The target is a DHH family phosphoesterase from Lactobacillales.

Target sequence: MTIYSTIIEKIREYDTIIIHRHQRPDPDAVGSQVGLQKLLQKNFPEKTIKVTGFNEPNLAWMAEMDQVSDQDYQGALVIVTDTANTARVDDDRYTQGDFLIKID

Starting nanobody, numbered sequentially along the chain: QVQLVESGGGLVQAGGSLRLSCAASGRSLSRLTVGWFRQAPGKEREIVGAIYSDSSNTYYADSVRGRVTISRDYAQNTVYLQMNSLKPEDTAVYYCAAGRGILIGGEPPPEIFSYWGQGTQVTVSS

The two are predicted to dock like this:
Amino acid sequence: MTIYSTIIEKIREYDTIIIHRHQRPDPDAVGSQVGLQKLLQKNFPEKTIKVTGFNEPNLAWMAEMDQVSDQDYQGALVIVTDTANTARVDDDRYTQGDFLIKID
Amino acid sequence: QVQLVESGGGLVQAGGSLRLSCAASGRSLSRLTVGWFRQAPGKEREIVGAIYSDSSNTYYADSVRGRVTISRDYAQNTVYLQMNSLKPEDTAVYYCAAGRGILIGGEPPPEIFSYWGQGTQVTVSS
Repeated sequence: MTIYSTIIEKIREYDTIIIHRHQRPDPDAVGSQVGLQKLLQKNFPEKTIKVTGFNEPNLAWMAEMDQVSDQDYQGALVIVTDTANTARVDDDRYTQGDFLIKID
Repeated sequence: QVQLVESGGGLVQAGGSLRLSCAASGRSLSRLTVGWFRQAPGKEREIVGAIYSDSSNTYYADSVRGRVTISRDYAQNTVYLQMNSLKPEDTAVYYCAAGRGILIGGEPPPEIFSYWGQGTQVTVSS
């Protein structure tokens, strides 16, 4: 089973998916985070797909993060998109979901 | 709801081999990522390797790559760490840990691991 098939199978198991990235992101990090959100929304329009993190002023032209409540994490799949960055994950609630997928 | 018990530690001469076992009760390890960690005196706990919940993927730290193998026994609900070509630097307390999550493309983050064993001592004499 491929890595992508495994991710898709986990996505199918959850109604809510929350996508994180590392702190102090570059444009590639925000692009990957939001790109995954848009892809999942297109393929699974019934699911709630949110992105979280600090809105860096210099990247606001690309995207603004969603408002994500603590309740959103109950029963949620959390995905952390990572481009081999050593910074901490943005928004420390990424540990509060039901299952964690970290992509490096 | 899962208890992990490590066994198989002991004293071994440099160049020797040892197999550690992580037996689980309360819940099947088949749906969990299982990791092996170690802590030498005066050092931080570090990962040795892991076997992911899909059982087809493993991770090994560079310091042990080529010398260790992690495997599962589904019938015994047990994960093994086979260590070969042991060095005095491998002396540590070894811990088994398990959790819900997978990592693609790197070292499993510690926050995946919710359940921890009490550890087993491995001592490698020169």

All structures and effects described here are computed predictions, untested by experiment.

In round 1, the S55V variant's predicted grip on the target is about as tight as before. Ser55, in the binder's CDR2, has no steady contact, and valine only grazes target Thr6. The pose shifts, and binder Ile102 and Glu111 lose contact with target Ile101 and Tyr94, respectively. The starting sequence remains the working design.

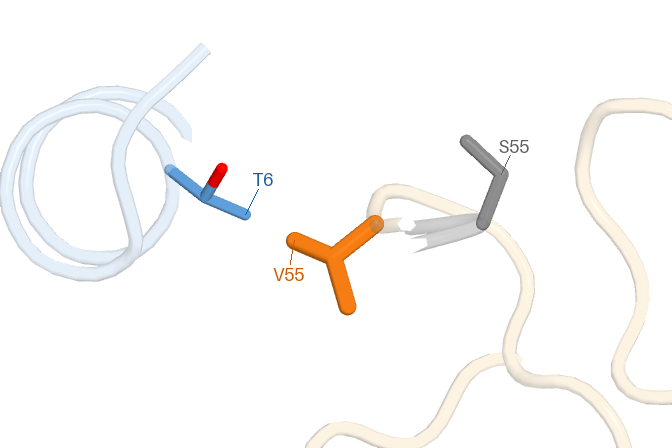
S55V beside target Thr6, with the old side chain gray, the new one orange and target residues blue. Here and below, any dashes link polar atoms that lie close in one sampled model; the text goes by what most predictions agree on, which may be fewer bonds.

In round 2, with G106T present, predicted binding is greatly enhanced. Gly106 in CDR3 only brushes target Asp104, whereas threonine packs against target Lys102 and Asp104 and hydrogen-bonds to the lysine. A small hydroxyl-bearing side chain seems to suit this charged patch. Binder Leu103 and Pro109 also gain packing, though Ile104 and Glu111 lose some. G106T enters the working design.

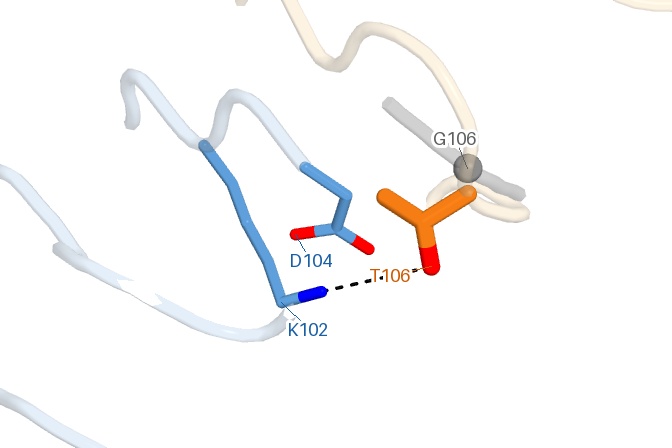
G106T with target Lys102 and Asp104.

If S55V+L103V is made, as in round 3, the binder is expected to bind better. Position 55 has no steady contact before or after, and in CDR3 Val103 only skims target Leu100 and Lys102, where leucine packs. These contacts do not explain the gain, and neither edit is isolated on this background. Both are carried forward.

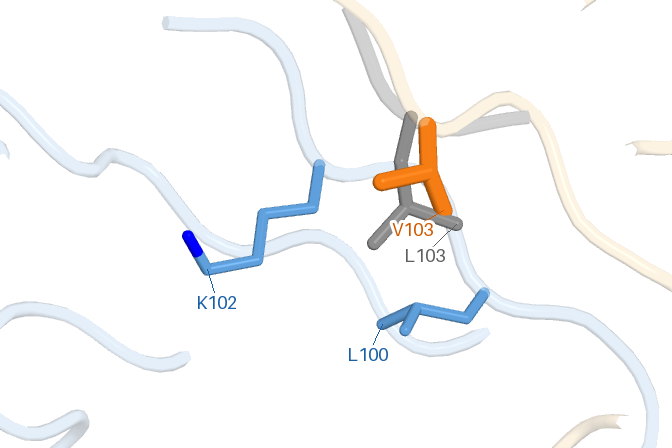
L103V with target Leu100 and Lys102.

Round 4 tries I104Q: predicted binding goes down. Ile104 in CDR3 rests against target Ile3 and Ile103 and forms backbone hydrogen bonds with target Lys102 and Asp104. Glutamine loses the Ile3 contact and the Asp104 bond, probably because a polar amide sits poorly among hydrophobic side chains. The edit is dropped.

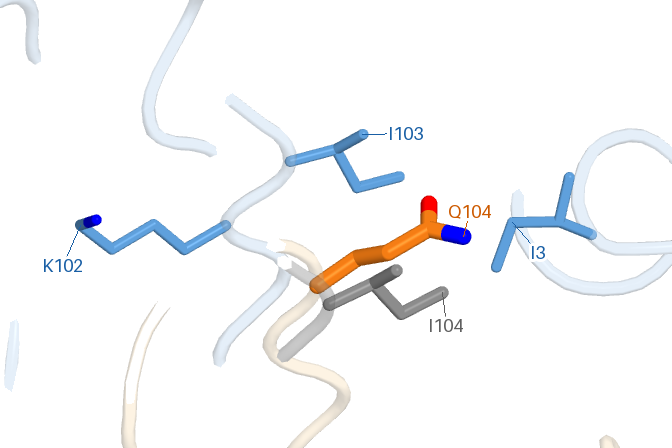
I104Q with target Ile3, Lys102 and Ile103.

Think of round 5's G101N+V103L+T106V as a large downgrade to predicted binding. Beforehand, binder Gly101 lightly touches target Phe99 and Leu100, Val103 makes only glancing contacts, and Thr106 hydrogen-bonds to target Lys102. Valine lacks threonine's hydroxyl, but the variant cannot be placed reliably on the target, so the cause is unresolved. The working design stands.

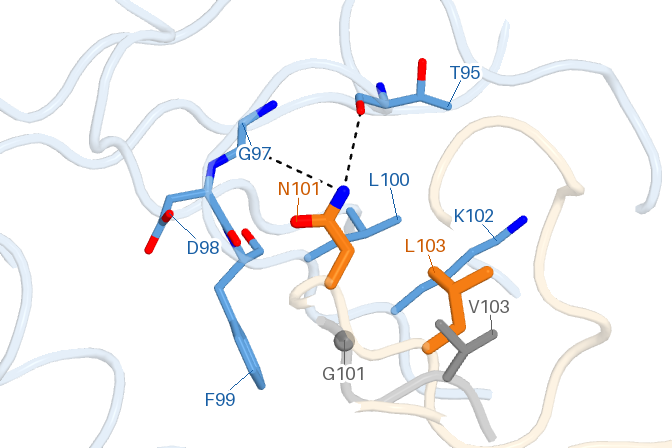
G101N+V103L near target Asp98, Phe99, Leu100 and Lys102.

In round 6, the modelled effect of I102K+I112A on binding is strongly detrimental. In CDR3, Ile102 lies against target Phe99, Ile101 and Ile103, while Ile112 covers target Leu100. No dependable pose emerges for the variant. Putting a charge into the first hydrophobic site and shortening the side chain at the second could each contribute. Both isoleucines stay.

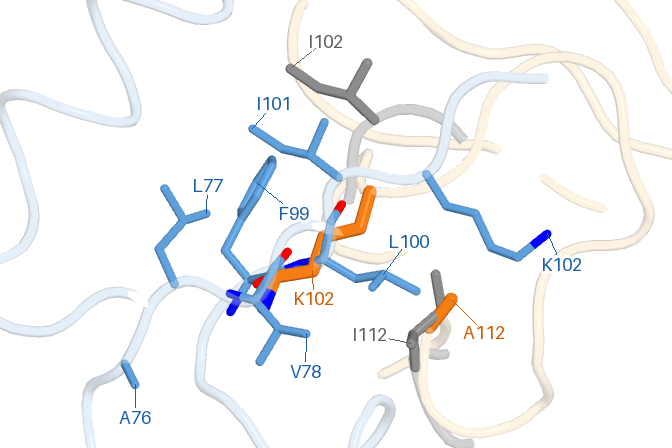
I102K+I112A overlaid on the earlier pose, near target Phe99, Leu100 and Ile101.

In round 7, the T106R variant's computed grip is far looser than before. Arginine reaches target Asn85 for a hydrogen bond and still touches Asp104, but gives up both the bond to Lys102 and the packing against it. A long cation plausibly fits badly beside that lysine. Binder Pro109 also leaves target Thr95 and Leu100, and contacts regained by binder Ile104 and Glu111 do not compensate. Thr106 is retained.

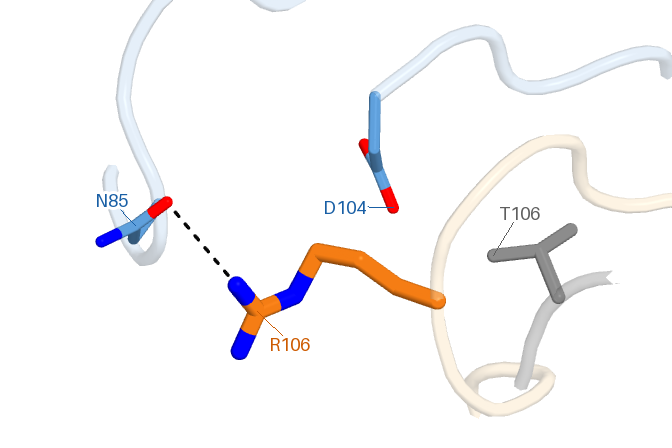
T106R with target Asn85 and Asp104.

In round 8, in the presence of G105R+T106W, predicted binding is sharply diminished. Arg105 turns glycine's faint contact with target Asp104 into a salt bridge, and Trp106 lies against target Ala84, Asn85 and Asp104. However, threonine's bond to target Lys102 disappears, as does the backbone bond from binder Ile104 to Asp104. The added bulk may pry the loop away. Neither edit is kept.

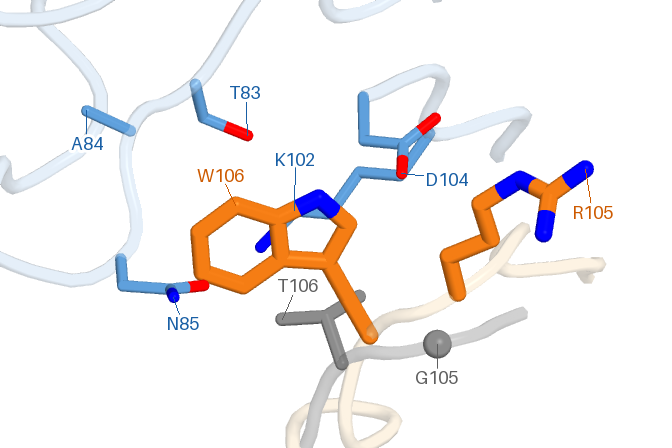
G105R+T106W with target Ala84, Asn85, Lys102 and Asp104.

If R31E+P109D is made, as in round 9, the binder is predicted to bind far worse. In CDR1, Glu31 loses arginine's hydrogen bond to target Thr6. In CDR3, Asp109 trades proline's packing against target Tyr94, Thr95 and Leu100 for a salt bridge with Lys102, which no longer bonds to binder Thr106. The new charge pair apparently cannot repay these losses, and the edits are discarded.

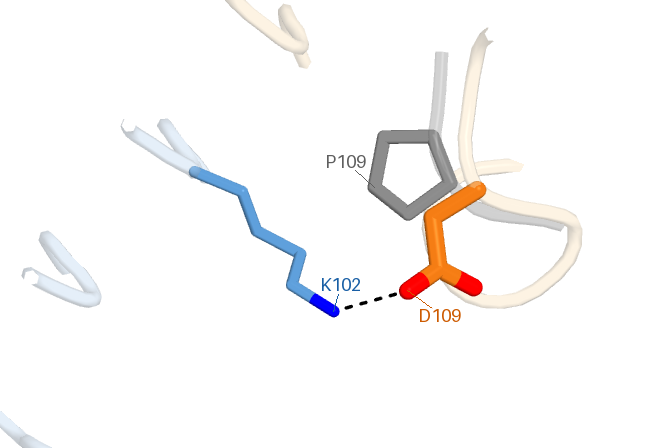
P109D with target Lys102.

Round 10 tries R31Q+I104Y: computed binding falls steeply. Gln31 also loses the bond to target Thr6. Tyr104 keeps both backbone bonds but not isoleucine's packing against target Ile3 and Ile103, while binder Thr106 gains a bond to target Asp104. As in round 4, position 104 seems to prefer an aliphatic side chain, though R31Q may share the blame. The working design is unchanged.

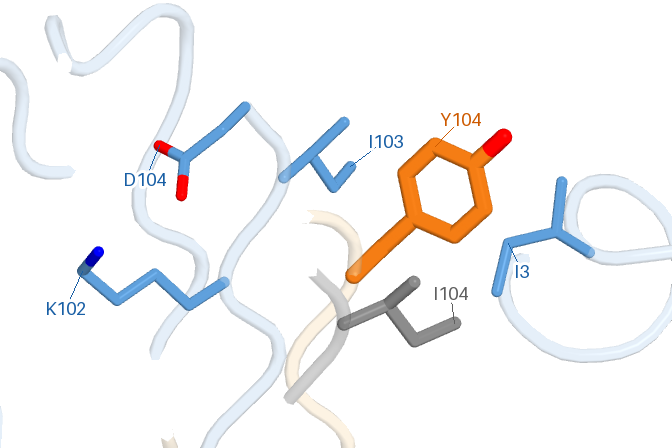
I104Y with target Ile3, Lys102, Ile103 and Asp104.

Think of round 11's R100P+E111F as a downgrade to modelled binding. Arg100 in CDR3 forms a salt bridge with target Asp98 and hydrogen-bonds to its backbone and to target Tyr14. Proline retains only the packing against target Phe99 and the backbone bond to Leu100. Phe111 extends glutamate's contact with target Thr95 to Tyr94 and Leu100, but binder Thr106 loses its bond to target Lys102. The lost polar contacts probably outweigh the added packing. Both edits are set aside.

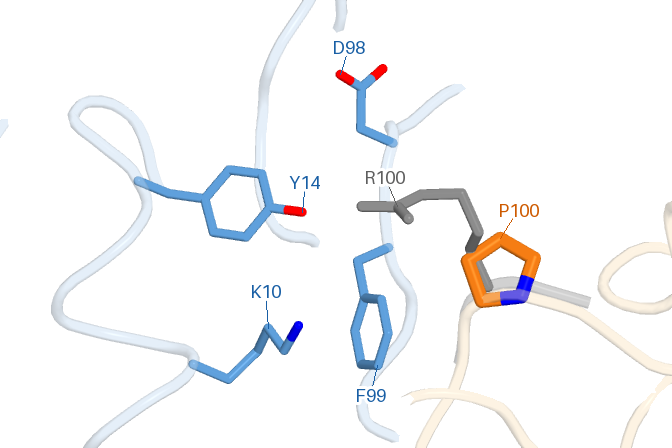
R100P with target Lys10, Tyr14, Asp98 and Phe99.

In round 12, the predicted effect of S53V+G101F+T106G on binding is favorable. Phe101 settles against target Leu100, which glycine only grazes, while CDR2 position 53 has no steady contact either way. Returning to Gly106 gives up the bond to target Lys102. Elsewhere, binder Asn57, Ile104 and Glu111 gain contacts with target Ile3, Ile7 and Tyr94, respectively, while binder Arg100 and Pro109 lose some. New hydrophobic packing may offset the missing threonine, but no single edit can be credited. All three join the working design.

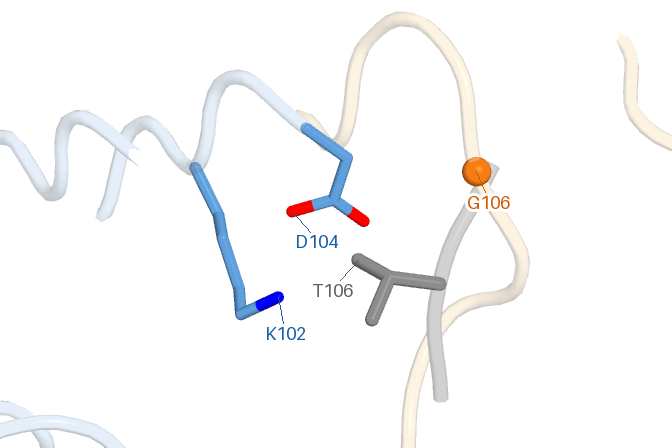
T106G with target Lys102 and Asp104.

In round 13, the R31E+V103E variant's expected grip is about the same as before. Binder position 31 loses a salt bridge with target Glu13 but also escapes the like charge of Lys10. Glu103 replaces valine's light contacts with a salt bridge to target Lys102, yet sits near the negative Asp104, and binder Glu111 loses its bond to target Tyr94. Gains and costs may cancel. The edits are not adopted.

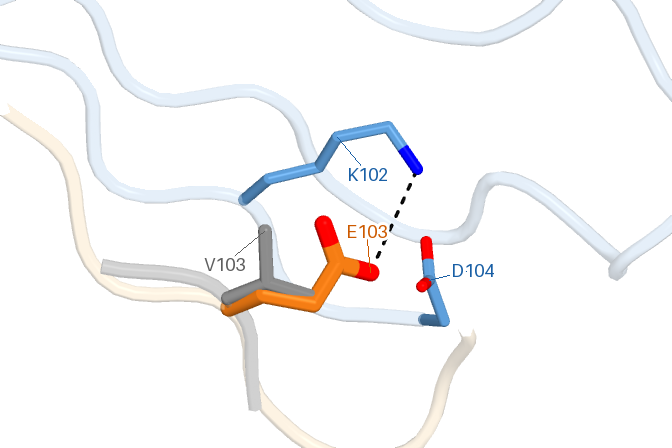
V103E with target Lys102 and Asp104.

In round 14, with G106Y present, modelled binding is diminished. Tyrosine touches more than glycine does, lying against target Asn85, Lys102 and Asp104. However, binder Ile104 loses its packing with target Ile7 and its backbone bond to Asp104. That bond also breaks in the Trp106 variant, suggesting that a large ring here disturbs the neighboring backbone. Gly106 stays.

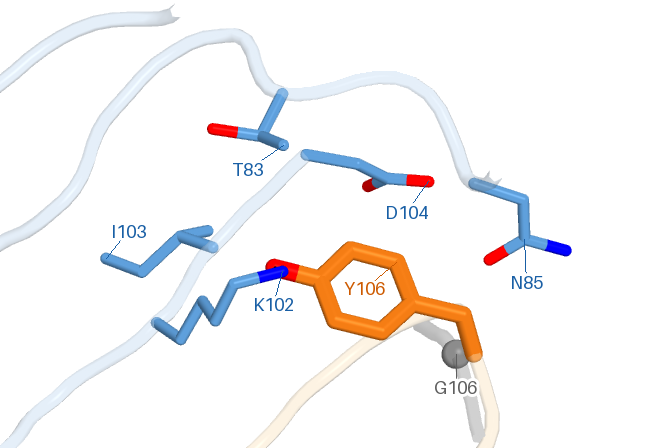
G106Y with target Asn85, Lys102 and Asp104.

If F101R is made, as in round 15, the binder is expected to bind far worse. The edit removes the ring that rests on target Leu100, and the variant's placement is too uncertain to read new contacts. A charged side chain is presumably a poor partner for that leucine. Phe101 is retained.

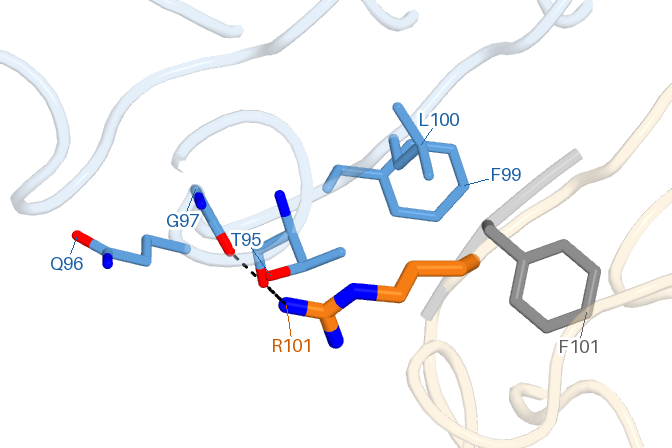
F101R near target Thr95, Phe99 and Leu100.

Round 16 tries V55L+R100V+I102R: predicted binding drops sharply. In the working design, Val55 now lies against target Met1 and Ile3, Arg100 pairs with target Asp98, and Ile102 contacts target Ile3 and Phe99. The variant has no trustworthy pose. Losing the salt bridge and, as in round 6, placing a charge at binder position 102 are plausible causes, but neither is isolated. The edits are dropped.

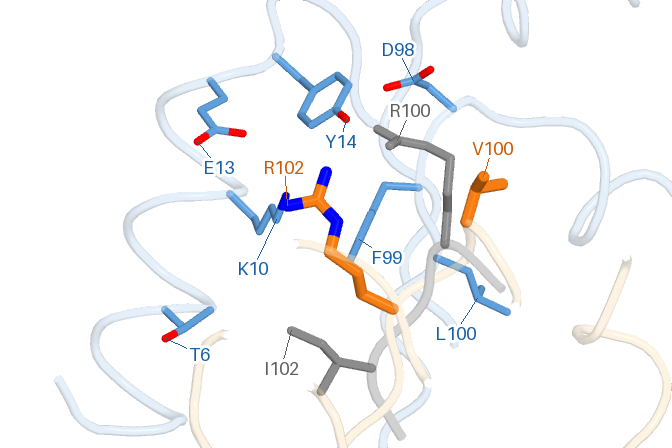
R100V+I102R overlaid on the earlier pose, near target Lys10, Asp98, Phe99 and Leu100.

The best design overall comes from round 12. It carries S53V+S55V+G101F+L103V and is predicted to bind far better than the starting nanobody, with a confidently modelled interface.

Final sequence: QVQLVESGGGLVQAGGSLRLSCAASGRSLSRLTVGWFRQAPGKEREIVGAIYVDVSNTYYADSVRGRVTISRDYAQNTVYLQMNSLKPEDTAVYYCAAGRFIVIGGEPPPEIFSYWGQGTQVTVSS

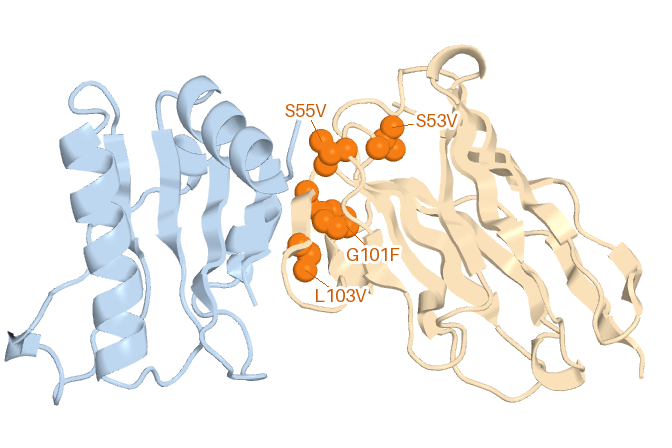
The whole final complex, with the target pale blue, the binder pale orange and side chains that differ from the start as orange spheres.

The predictions favor a CDR3 whose backbone, at positions 100, 102 and 104, pairs with target Leu100, Lys102 and Asp104. Along it, they favor arginine at 100 for target Asp98, and isoleucines at 102 and 104 for the hydrophobic surface of target Ile3, Ile7 and Phe99. Nonpolar binder Phe101 and Ile112 cover target Leu100. Around this core, binder Tyr52, Val55 and Asn57 pack near the target's N-terminus, while binder Arg31 and Glu111 make polar contacts with target Glu13 and Tyr94, respectively.

Binder position 106 does best when small: threonine is a large predicted gain on its own, and glycine serves in the final combination. The predictions disfavor arginine or large rings at 106, arginine at 101, glutamine at 104 and probably positive charge at 102. They also tend not to reward a new salt bridge or extra packing that comes at the expense of the backbone pairing or existing hydrophobic contacts.